# Side-chain swaps in a nanobody against a DUF5615 protein

The target is a bacterial DUF5615 domain-containing protein.

Target sequence: MLALYLDEDSMDQSLVAALRARGVDVITATEAGMLGRSDSEQLDYATGQGRMLYTFNRGDFYRLHTQYLTEGKSHRGIILAPQQRYSIGEQLRQILDLISVKTIEQMENNVEFIKG

Starting nanobody, numbered sequentially like the target: QVQLVESGGGLVQAGGSLRLSCAASRSDVHFSSMGWYRQAPGKQRELVADILEGGFTYYADSVKGRFTIARDNAKNTAYLQMNSLKPEDTAVYYCNAQLGNSGSEELWGQGTQVTVSS

The predicted pose of the binder on its target:
Amino acid sequence: MLALYLDEDSMDQSLVAALRARGVDVITATEAGMLGRSDSEQLDYATGQGRMLYTFNRGDFYRLHTQYLTEGKSHRGIILAPQQRYSIGEQLRQILDLISVKTIEQMENNVEFIKG
Amino acid sequence: QVQLVESGGGLVQAGGSLRLSCAASRSDVHFSSMGWYRQAPGKQRELVADILEGGFTYYADSVKGRFTIARDNAKNTAYLQMNSLKPEDTAVYYCNAQLGNSGSEELWGQGTQVTVSS
């Protein structure tokens, strides 16, 4: 099962609780001691933990992704989402749908945009 | 301070086309993404299209194949070409942009009405 790292802006307590109740392995930036760290530090941390990074910071993390591809660096996947347009239940469903159809190999060095 | 100003909305018959523009009031601001959201009466605001720095584009399923988003970085302007419009596309359309290197900080335009009549 794919594991998640939620950055500072995406780690809503209700979402985290809902994901964990459904058996998804989640760590937040707070729990990881990563608050205030740069985007690259967070992506590298998530990668070292074997986790996909979930973020509302779509543009900066997409830019970082393209940088990694150019530099030959790897990551374990980035999930881009629009900032809070849905109930927790809808956010949960979209995340679960993604991880139900994607393998670890399909997410490696890849970016997925969750539907708004 | 920077503002986003939408233009190009209006009344159009089903099957018609409109092109929305969203211009930033300053050209010296770096946006990591620009996009469009819409809100119909009594509904939640939904993401329509997003274009990220580096060229990645996202489209909602309801508009894919009919709408095209583009940006002109020199003018700090985003465009939404809307073709084959349907009455269900009727909404207020809002421009949105993320500031580069500012986490998830976003700016919103005031909105422009698009009305598609049958």
């Amino acid at each position: 099962m794919l594991a998640l790292y939620l950055d500072e802006d995406s780690m809503d307590q209700s979402l985290v609780a809902a994901l964990r109740a459904r058996g998804v392995d989640v760590i937040t930036a707070t729990e990881a001691g990563m608050l205030g760290r740069s985007d690259s530090e967070q992506l590298d941390y998530a990668t070292g933990q074997g986790r996909m990074l979930y973020t509302f910071n779509r543009g900066d993390f997409y830019r970082l992704h393209t940088q990694y591809l150019t530099e030959g660096k790897s990551h374990r996947g980035i999930i881009l989402a629009p900032q809070q347009r849905y109930s927790i239940g809808e956010q949960l469903r979209q995340i679960l749908d993604l991880i139900s159809v994607k393998t670890i190999e399909q997410m490696e060095n890849n970016v997925e945009f969750i539907k708004g | 301070q920077v503002q986003l100003v939408e233009s190009g909305g209006g009344l159009v018959q089903a099957g018609g086309s409109l092109r929305l523009s969203c211009a930033a009031s300053r050209s010296d601001v770096h946006f990591s993404s620009m996009g469009w959201y819409r809100q119909a009466p009594g509904k939640q605001r939904e993401l329509v299209a997003d274009i990220l720095e580096g060229g990645f584009t996202y489209y909602a399923d309801s508009v894919k194949g009919r709408f095209t988003i583009a940006r002109d970085n020199a003018k700090n302007t985003a465009y939404l070409q809307m073709n084959s419009l349907k009455p269900e596309d009727t909404a207020v359309y809002y421009c949105n942009a993320q500031l580069g290197n500012s986490g998830s900080e976003e700016l919103w335009g005031q909105g422009t009405q698009v009305t598609v009549s049958s």

Every structure and effect described here comes from computational prediction, and none has been checked by experiment.

1. The first candidate makes the binder swaps Leu99→Gly and Gly103→Leu in CDR3, and the modelled interface deteriorates sharply. Leu99 only grazes target Asp60 in the starting design, while the backbone of Gly103 hydrogen-bonds to target Asn57. The candidate has no reliable placement, so its contacts are unknown. Glycine allows tight turns that leucine may obstruct, but either swap could be responsible. The starting design remains the baseline.

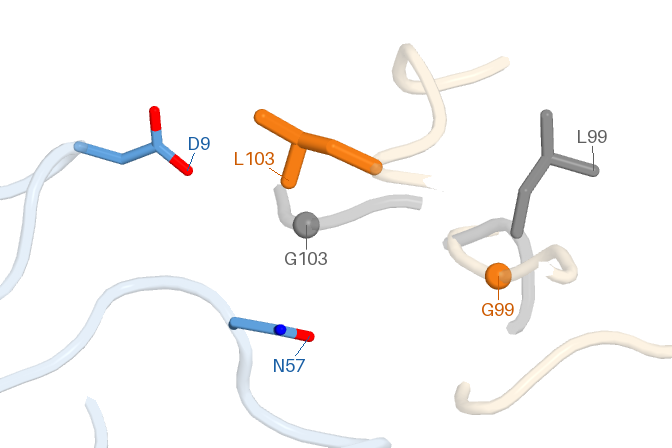
Leu99→Gly and Gly103→Leu are overlaid on the baseline pose near target Asp9 and Asn57, with old side chains gray, new ones orange and target residues blue. These views use one predicted model apiece and draw its polar contacts as dashes; the text follows the consensus of the predictions, so the two can differ.

2. Leu99→Ile with Gly100→Ala is predicted to be advantageous. Both positions still just brush target Asp60, and Ala100 also reaches the edge of target Arg63. Binder Ser104 gains packing on target Asn57, while binder Gln98 loses some packing and Gly103 loses its hydrogen bond. These shifts do not clearly explain the gain, though the new residues may steady the loop. Both swaps enter the baseline.

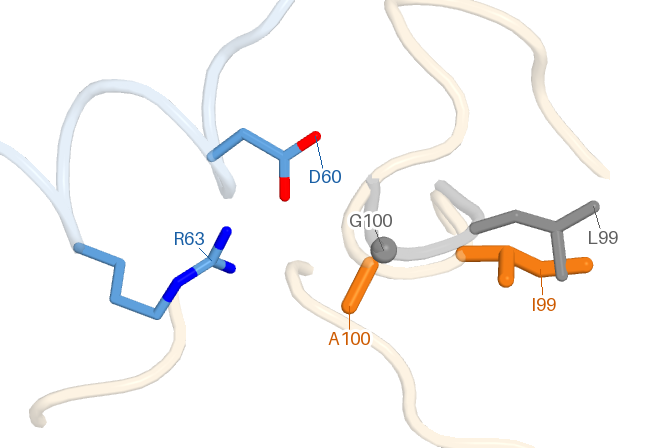
Leu99→Ile and Gly100→Ala are shown with target Asp60 and Arg63.

3. Asn96→Lys with Gly103→Leu underperforms badly in silico, yielding no trustworthy complex. Binder Asn96 hydrogen-bonds to target Arg58 in the baseline, so lysine could bring two positive charges together. Leu103 also features in candidate 1, which raises suspicion of it without isolating its effect.

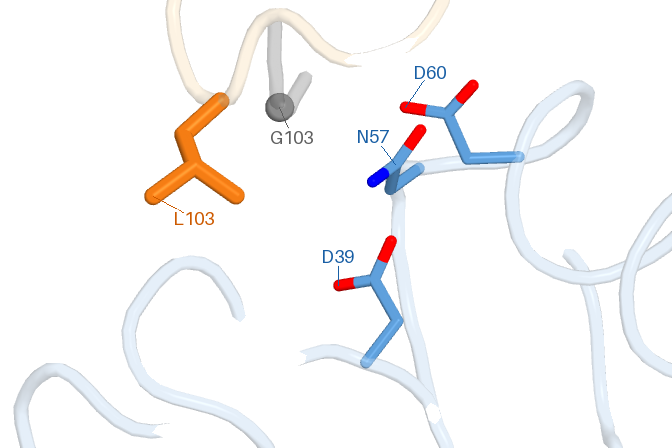
Gly103→Leu is superimposed on the baseline pose beside target Asp39, Asn57 and Asp60.

4. Ser33→Asp, Leu52→Ile and Gln98→Asp are together predicted to be highly damaging, and the binding arrangement becomes uncertain. In the baseline, Ser33 skims target Arg58 and Gly59, Leu52 rests against target Arg58 and Tyr62, and Gln98 hydrogen-bonds to the backbone of target Phe56, Arg58 and Gly59. Aspartate is shorter than glutamine and lacks its hydrogen-bond donor, so it probably cannot keep that network.

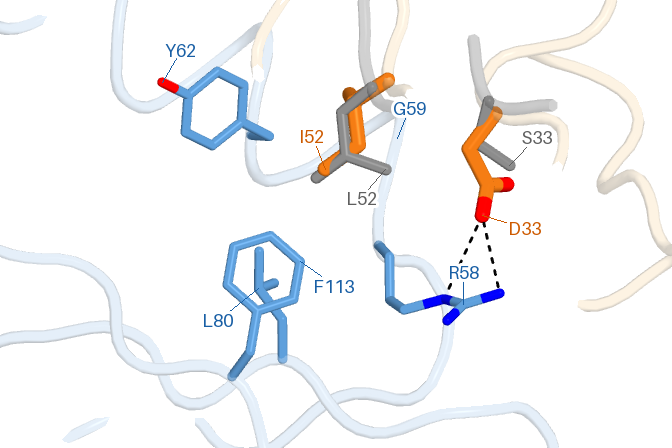
Ser33→Asp and Leu52→Ile appear with target Arg58, Gly59, Tyr62, Leu80 and Phe113.

5. With Ser33→Gln and Leu52→Phe, the modelled interface deteriorates. Gln33 stays as peripheral as the serine, while the CDR2 ring at 52 adds target Gly59 and Phe113 to leucine's contacts. However, binder Leu47 and Asp50 come away from Phe113, and binder Asn96 loses its bond to target Arg58. New hydrogen bonds from binder Tyr37 and Gly103 apparently do not compensate. The baseline stands.

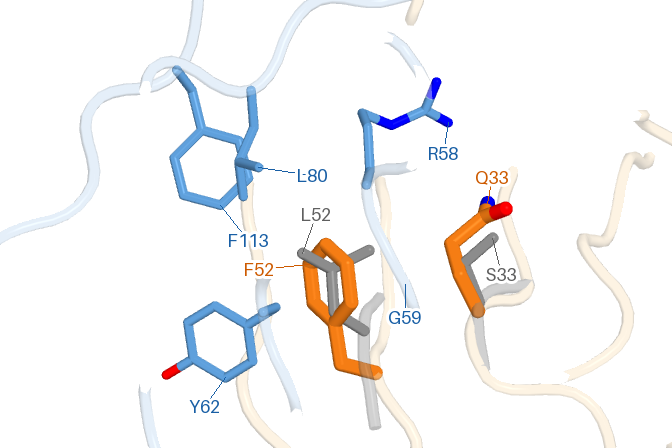
Ser33→Gln and Leu52→Phe are drawn among target Arg58, Gly59, Tyr62, Leu80 and Phe113.

6. Phe56→Arg, Ala100→Gly and Ser102→Ala are predicted to be strongly deleterious, with no dependable pose. The binder's Phe56 lies against target Tyr62 and Phe113, and arginine would bring a charge to this aromatic surface. The other swaps alter CDR3 residues at the fringe of target Asp60, so a change in loop shape is also possible.

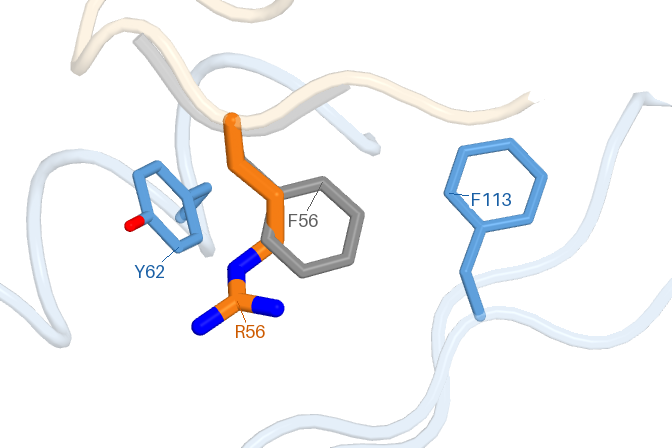
Phe56→Arg is laid onto the baseline pose next to target Tyr62 and Phe113.

7. The candidate carrying Asp50→Trp, Leu52→Phe and Asn101→Gly outperforms the baseline in silico. Trp50 gives up a salt bridge to target Arg58 and instead packs against target Arg58, Ala81, Pro82 and Phe113, the last two of which binder Leu47 releases. Phe52 covers target Arg58, Gly59, Tyr62, Leu80 and Phe113. Gly101 keeps the backbone bond to target Asp60 but drops asparagine's bond to target Arg63. Aromatic rings suit both nonpolar surfaces and the flat face of an arginine, and the contrast with candidate 5 suggests that Phe52 depends on its neighbors. All three swaps are carried forward.

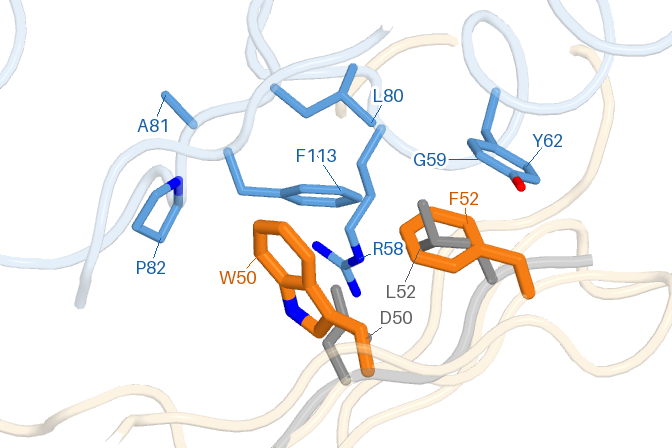
Asp50→Trp and Leu52→Phe are shown with target Arg58, Gly59, Tyr62, Leu80, Ala81, Pro82 and Phe113.

8. Under Phe56→Gly and Ser102→Gly, the modelled interface deteriorates greatly. Binder position 56 loses target Phe113 and keeps only a faint touch on target Tyr62, while position 102 remains at the edge of target Asp60. Binder Ser33 lets go of target Arg58 and Trp50 leaves target Ala81, although framework residues Tyr37 and Leu47 gain packing. Lost contacts and added loop flexibility may both contribute.

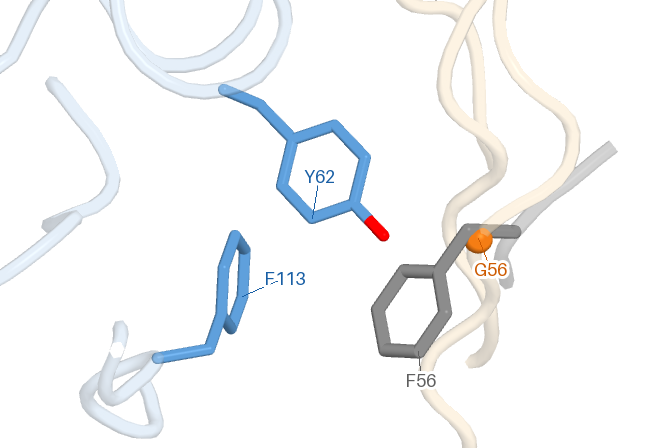
Phe56→Gly is pictured beside target Tyr62 and Phe113.

9. Ser33→Gln, Phe56→Gly and Thr57→Ser are jointly predicted to be beneficial. Gln33, in CDR1, hydrogen-bonds to target Arg58 as the serine does, but without its packing. Gly56 again gives up the aromatic contacts, binder position 57 has no lasting contact either way, and binder Asn96 loses its bond to Arg58. The contacts do not account for the gain. They do show that the ring at 56 is dispensable here, so its loss is probably not the whole story in candidate 8. This becomes the baseline.

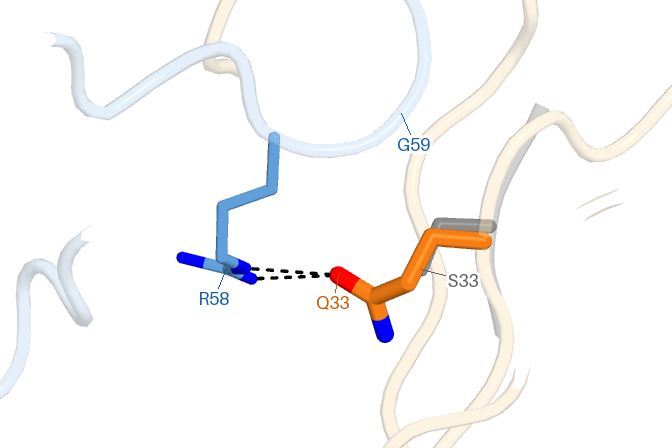
Ser33→Gln is shown with target Arg58 and Gly59.

10. Ser104→Asp with Glu106→Gly is predicted to be severely damaging and leaves the binder without a credible position. Ser104 hydrogen-bonds to target Asp9, nestles against target Phe56 and Asn57, and bonds to target Gln83 through its backbone. Glu106 forms a salt bridge with target Arg58 and also bonds to Gln83. Asp104 would likely repel Asp9, and glycine cannot replace the glutamate's side-chain interactions.

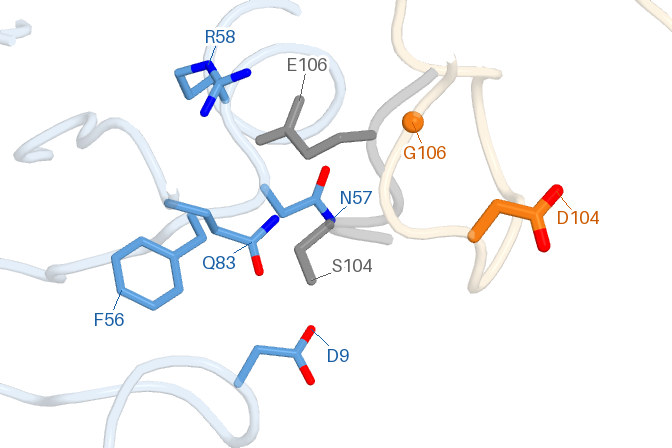
Ser104→Asp and Glu106→Gly are overlaid on the baseline pose with target Asp9, Phe56, Asn57, Arg58 and Gln83.

11. Glu53→Asn, Tyr58→Phe and Ser104→Thr underperform by a wide margin in silico. Neutral Asn53 loses the salt bridge to target Arg63 and merely grazes target Tyr62. Binder Phe58 keeps target Phe113 and adds target Lys115. Thr104 still packs in serine's place but no longer hydrogen-bonds to target Asp9 or Gln83, and binder Glu106 also loses Gln83. The missing polar contacts are the likeliest cause, with threonine's extra methyl perhaps displacing the loop.

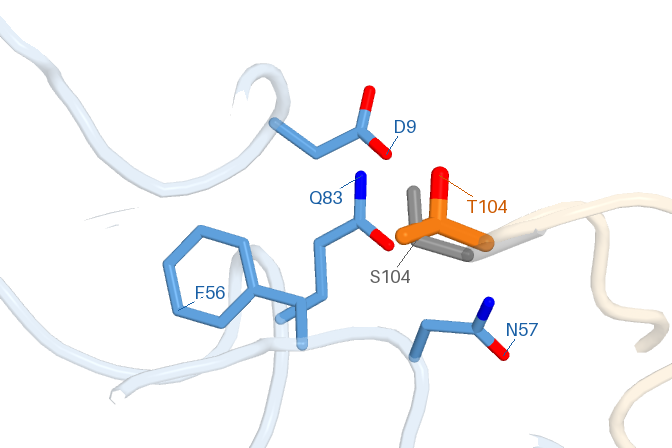
Ser104→Thr is drawn among target Asp9, Phe56, Asn57 and Gln83.

12. The set Ser32→Lys, Glu53→Leu and Tyr58→Lys is predicted to be very deleterious, and no convincing complex forms. In the baseline, Ser32 sits against target Gly59, Glu53 pairs with target Arg63, and binder Tyr58 lies on target Phe113. The swaps remove an acid and add positive charges near a surface already bearing arginines and a lysine, a plausible electrostatic mismatch.

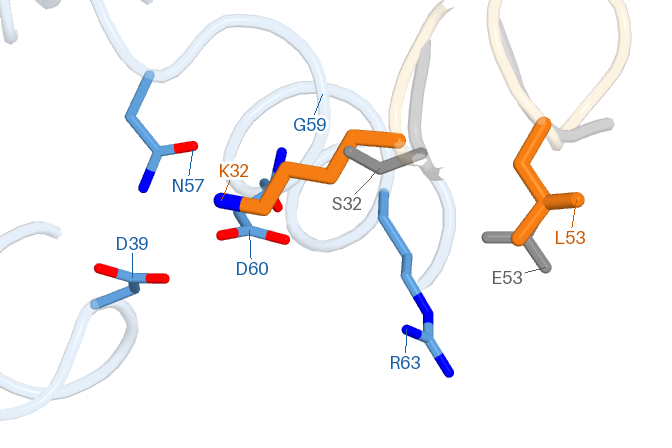
Ser32→Lys and Glu53→Leu are placed on the baseline pose near target Asp39, Asn57, Gly59, Asp60 and Arg63.

13. With Trp50→Asp, Phe52→Ile and Gly101→Asn, the modelled interface deteriorates so much that the pose is unresolved. Both rings covering target Arg58 and Phe113 are removed, and Gly101, whose backbone bonds to target Asp60, regains a side chain. Asp50 and Asn101 are accommodated in the starting design, so suspicion falls on the combination, or on branched Ile52, shared with candidate 4.

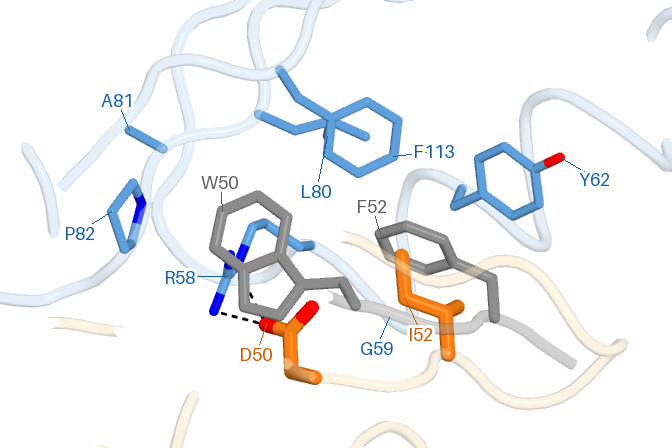
Trp50→Asp and Phe52→Ile appear with target Arg58, Gly59, Tyr62, Leu80, Ala81, Pro82 and Phe113.

14. Gln33→Val, Trp50→Asp and Gly56→Ala underperform in silico. Val33 trades a hydrogen bond to target Arg58 for packing on target Gly59, and Ala56 settles against target Tyr62. Asp50 restores the salt bridge to Arg58 but forfeits tryptophan's contact with target Ala81, Pro82 and Phe113, while binder Phe52 slips off target Leu80. This suggests that broad packing is worth more here than the ion pair, although no swap is tested alone.

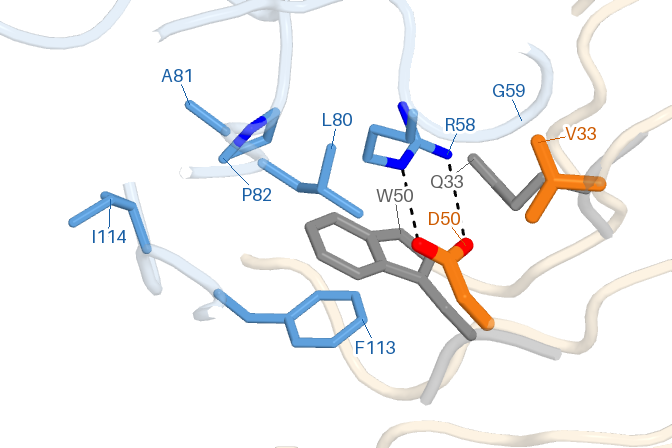
Gln33→Val and Trp50→Asp are shown with target Arg58, Gly59, Leu80, Ala81, Pro82, Phe113 and Ile114.

15. Phe52→Tyr, Ala100→Pro and Ser102→Asp are predicted to be heavily damaging, and the binder's orientation is left in doubt. Tyrosine may push a hydroxyl into the nonpolar site that Phe52 occupies by target Leu80 and Phe113. Both CDR3 positions border target Asp60, where proline could distort the loop and aspartate would meet a like charge.

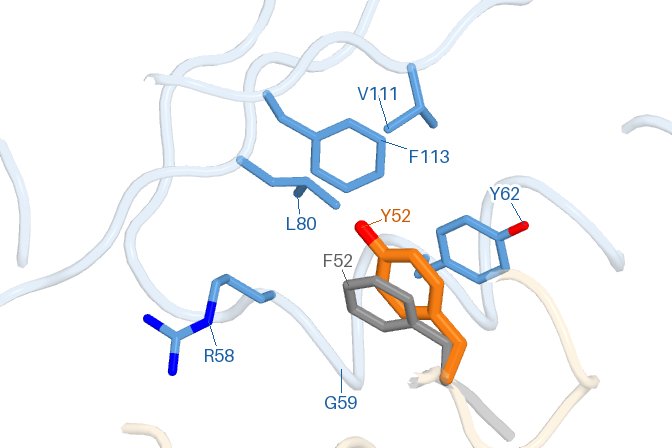
Phe52→Tyr is superimposed on the baseline pose among target Arg58, Gly59, Tyr62, Leu80, Val111 and Phe113.

16. Ser32→His, Gln98→Tyr and Gly103→Tyr make the modelled interface deteriorate drastically, with no reliable docking. Each brings a ring close to the target: Ser32 lies against target Gly59, Gln98 bonds to the backbone around target Arg58, and Gly103 skirts target Asn57 and Asp60. Crowding and the loss of glutamine's hydrogen bonds are reasonable explanations.

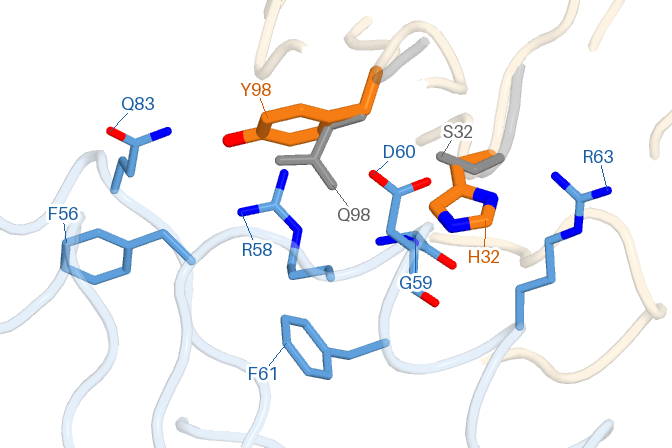
Ser32→His and Gln98→Tyr are overlaid on the baseline pose with target Phe56, Arg58, Gly59, Asp60, Phe61, Arg63 and Gln83.

17. Asn96→Thr, Ile99→Tyr and Gly101→Asp are predicted to be markedly deleterious, giving no well-defined complex. In the baseline, Asn96 and Ile99 make only glancing contact with target Arg58 and Asp60, respectively, so those contacts explain little. Gly101 bonds to Asp60 through its backbone, and an aspartate there could be repelled.

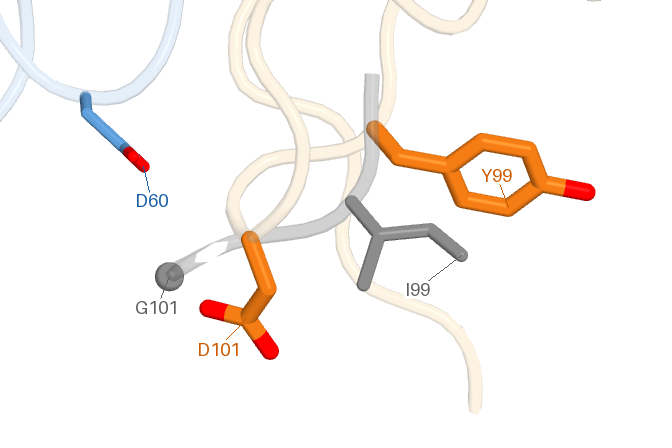
Ile99→Tyr and Gly101→Asp are shown with target Asp60.

The best design overall is candidate 9, which far outperforms the starting nanobody in silico and has a confidently predicted interface. It carries Ser33→Gln, Asp50→Trp, Leu52→Phe, Phe56→Gly, Thr57→Ser, Leu99→Ile, Gly100→Ala and Asn101→Gly.

Final sequence: QVQLVESGGGLVQAGGSLRLSCAASRSDVHFSQMGWYRQAPGKQRELVAWIFEGGGSYYADSVKGRFTIARDNAKNTAYLQMNSLKPEDTAVYYCNAQIAGSGSEELWGQGTQVTVSS

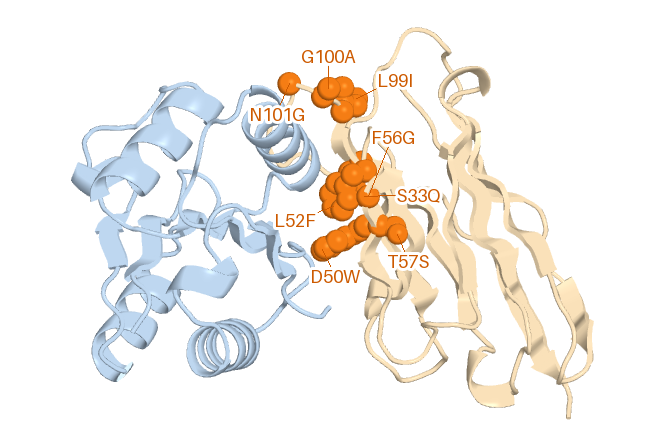
The final complex is shown with the target pale blue, the binder pale orange and side chains that differ from the start as orange spheres.

The predictions favor a binder that surrounds target Arg58 and covers the nonpolar patch beside it. Binder Trp50 and Phe52 together supply broad aromatic packing over Arg58 and target Tyr62, Leu80, Ala81, Pro82 and Phe113, with binder Tyr58 also on Phe113. Around them, the favored designs keep binder Gln98 for the target backbone, a small hydroxyl at binder 104 for target Asp9, and a hydrogen-bonding residue at binder 33 for Arg58. Acids at binder 53, 61 and 106 pair with target Arg63, Lys115 and Arg58, respectively.

The predictions disfavor bulk at binder 32 and 103, replacing Gln98 or Ser102, isoleucine or tyrosine at 52, added positive charge facing the target's basic residues, and acids beside target Asp9 or Asp60. Since every candidate combines swaps, these preferences are inferences. Gln33, Phe52 and Gly56 each appear in both a gain and a loss, so the predictions favor them only alongside suitable neighbors.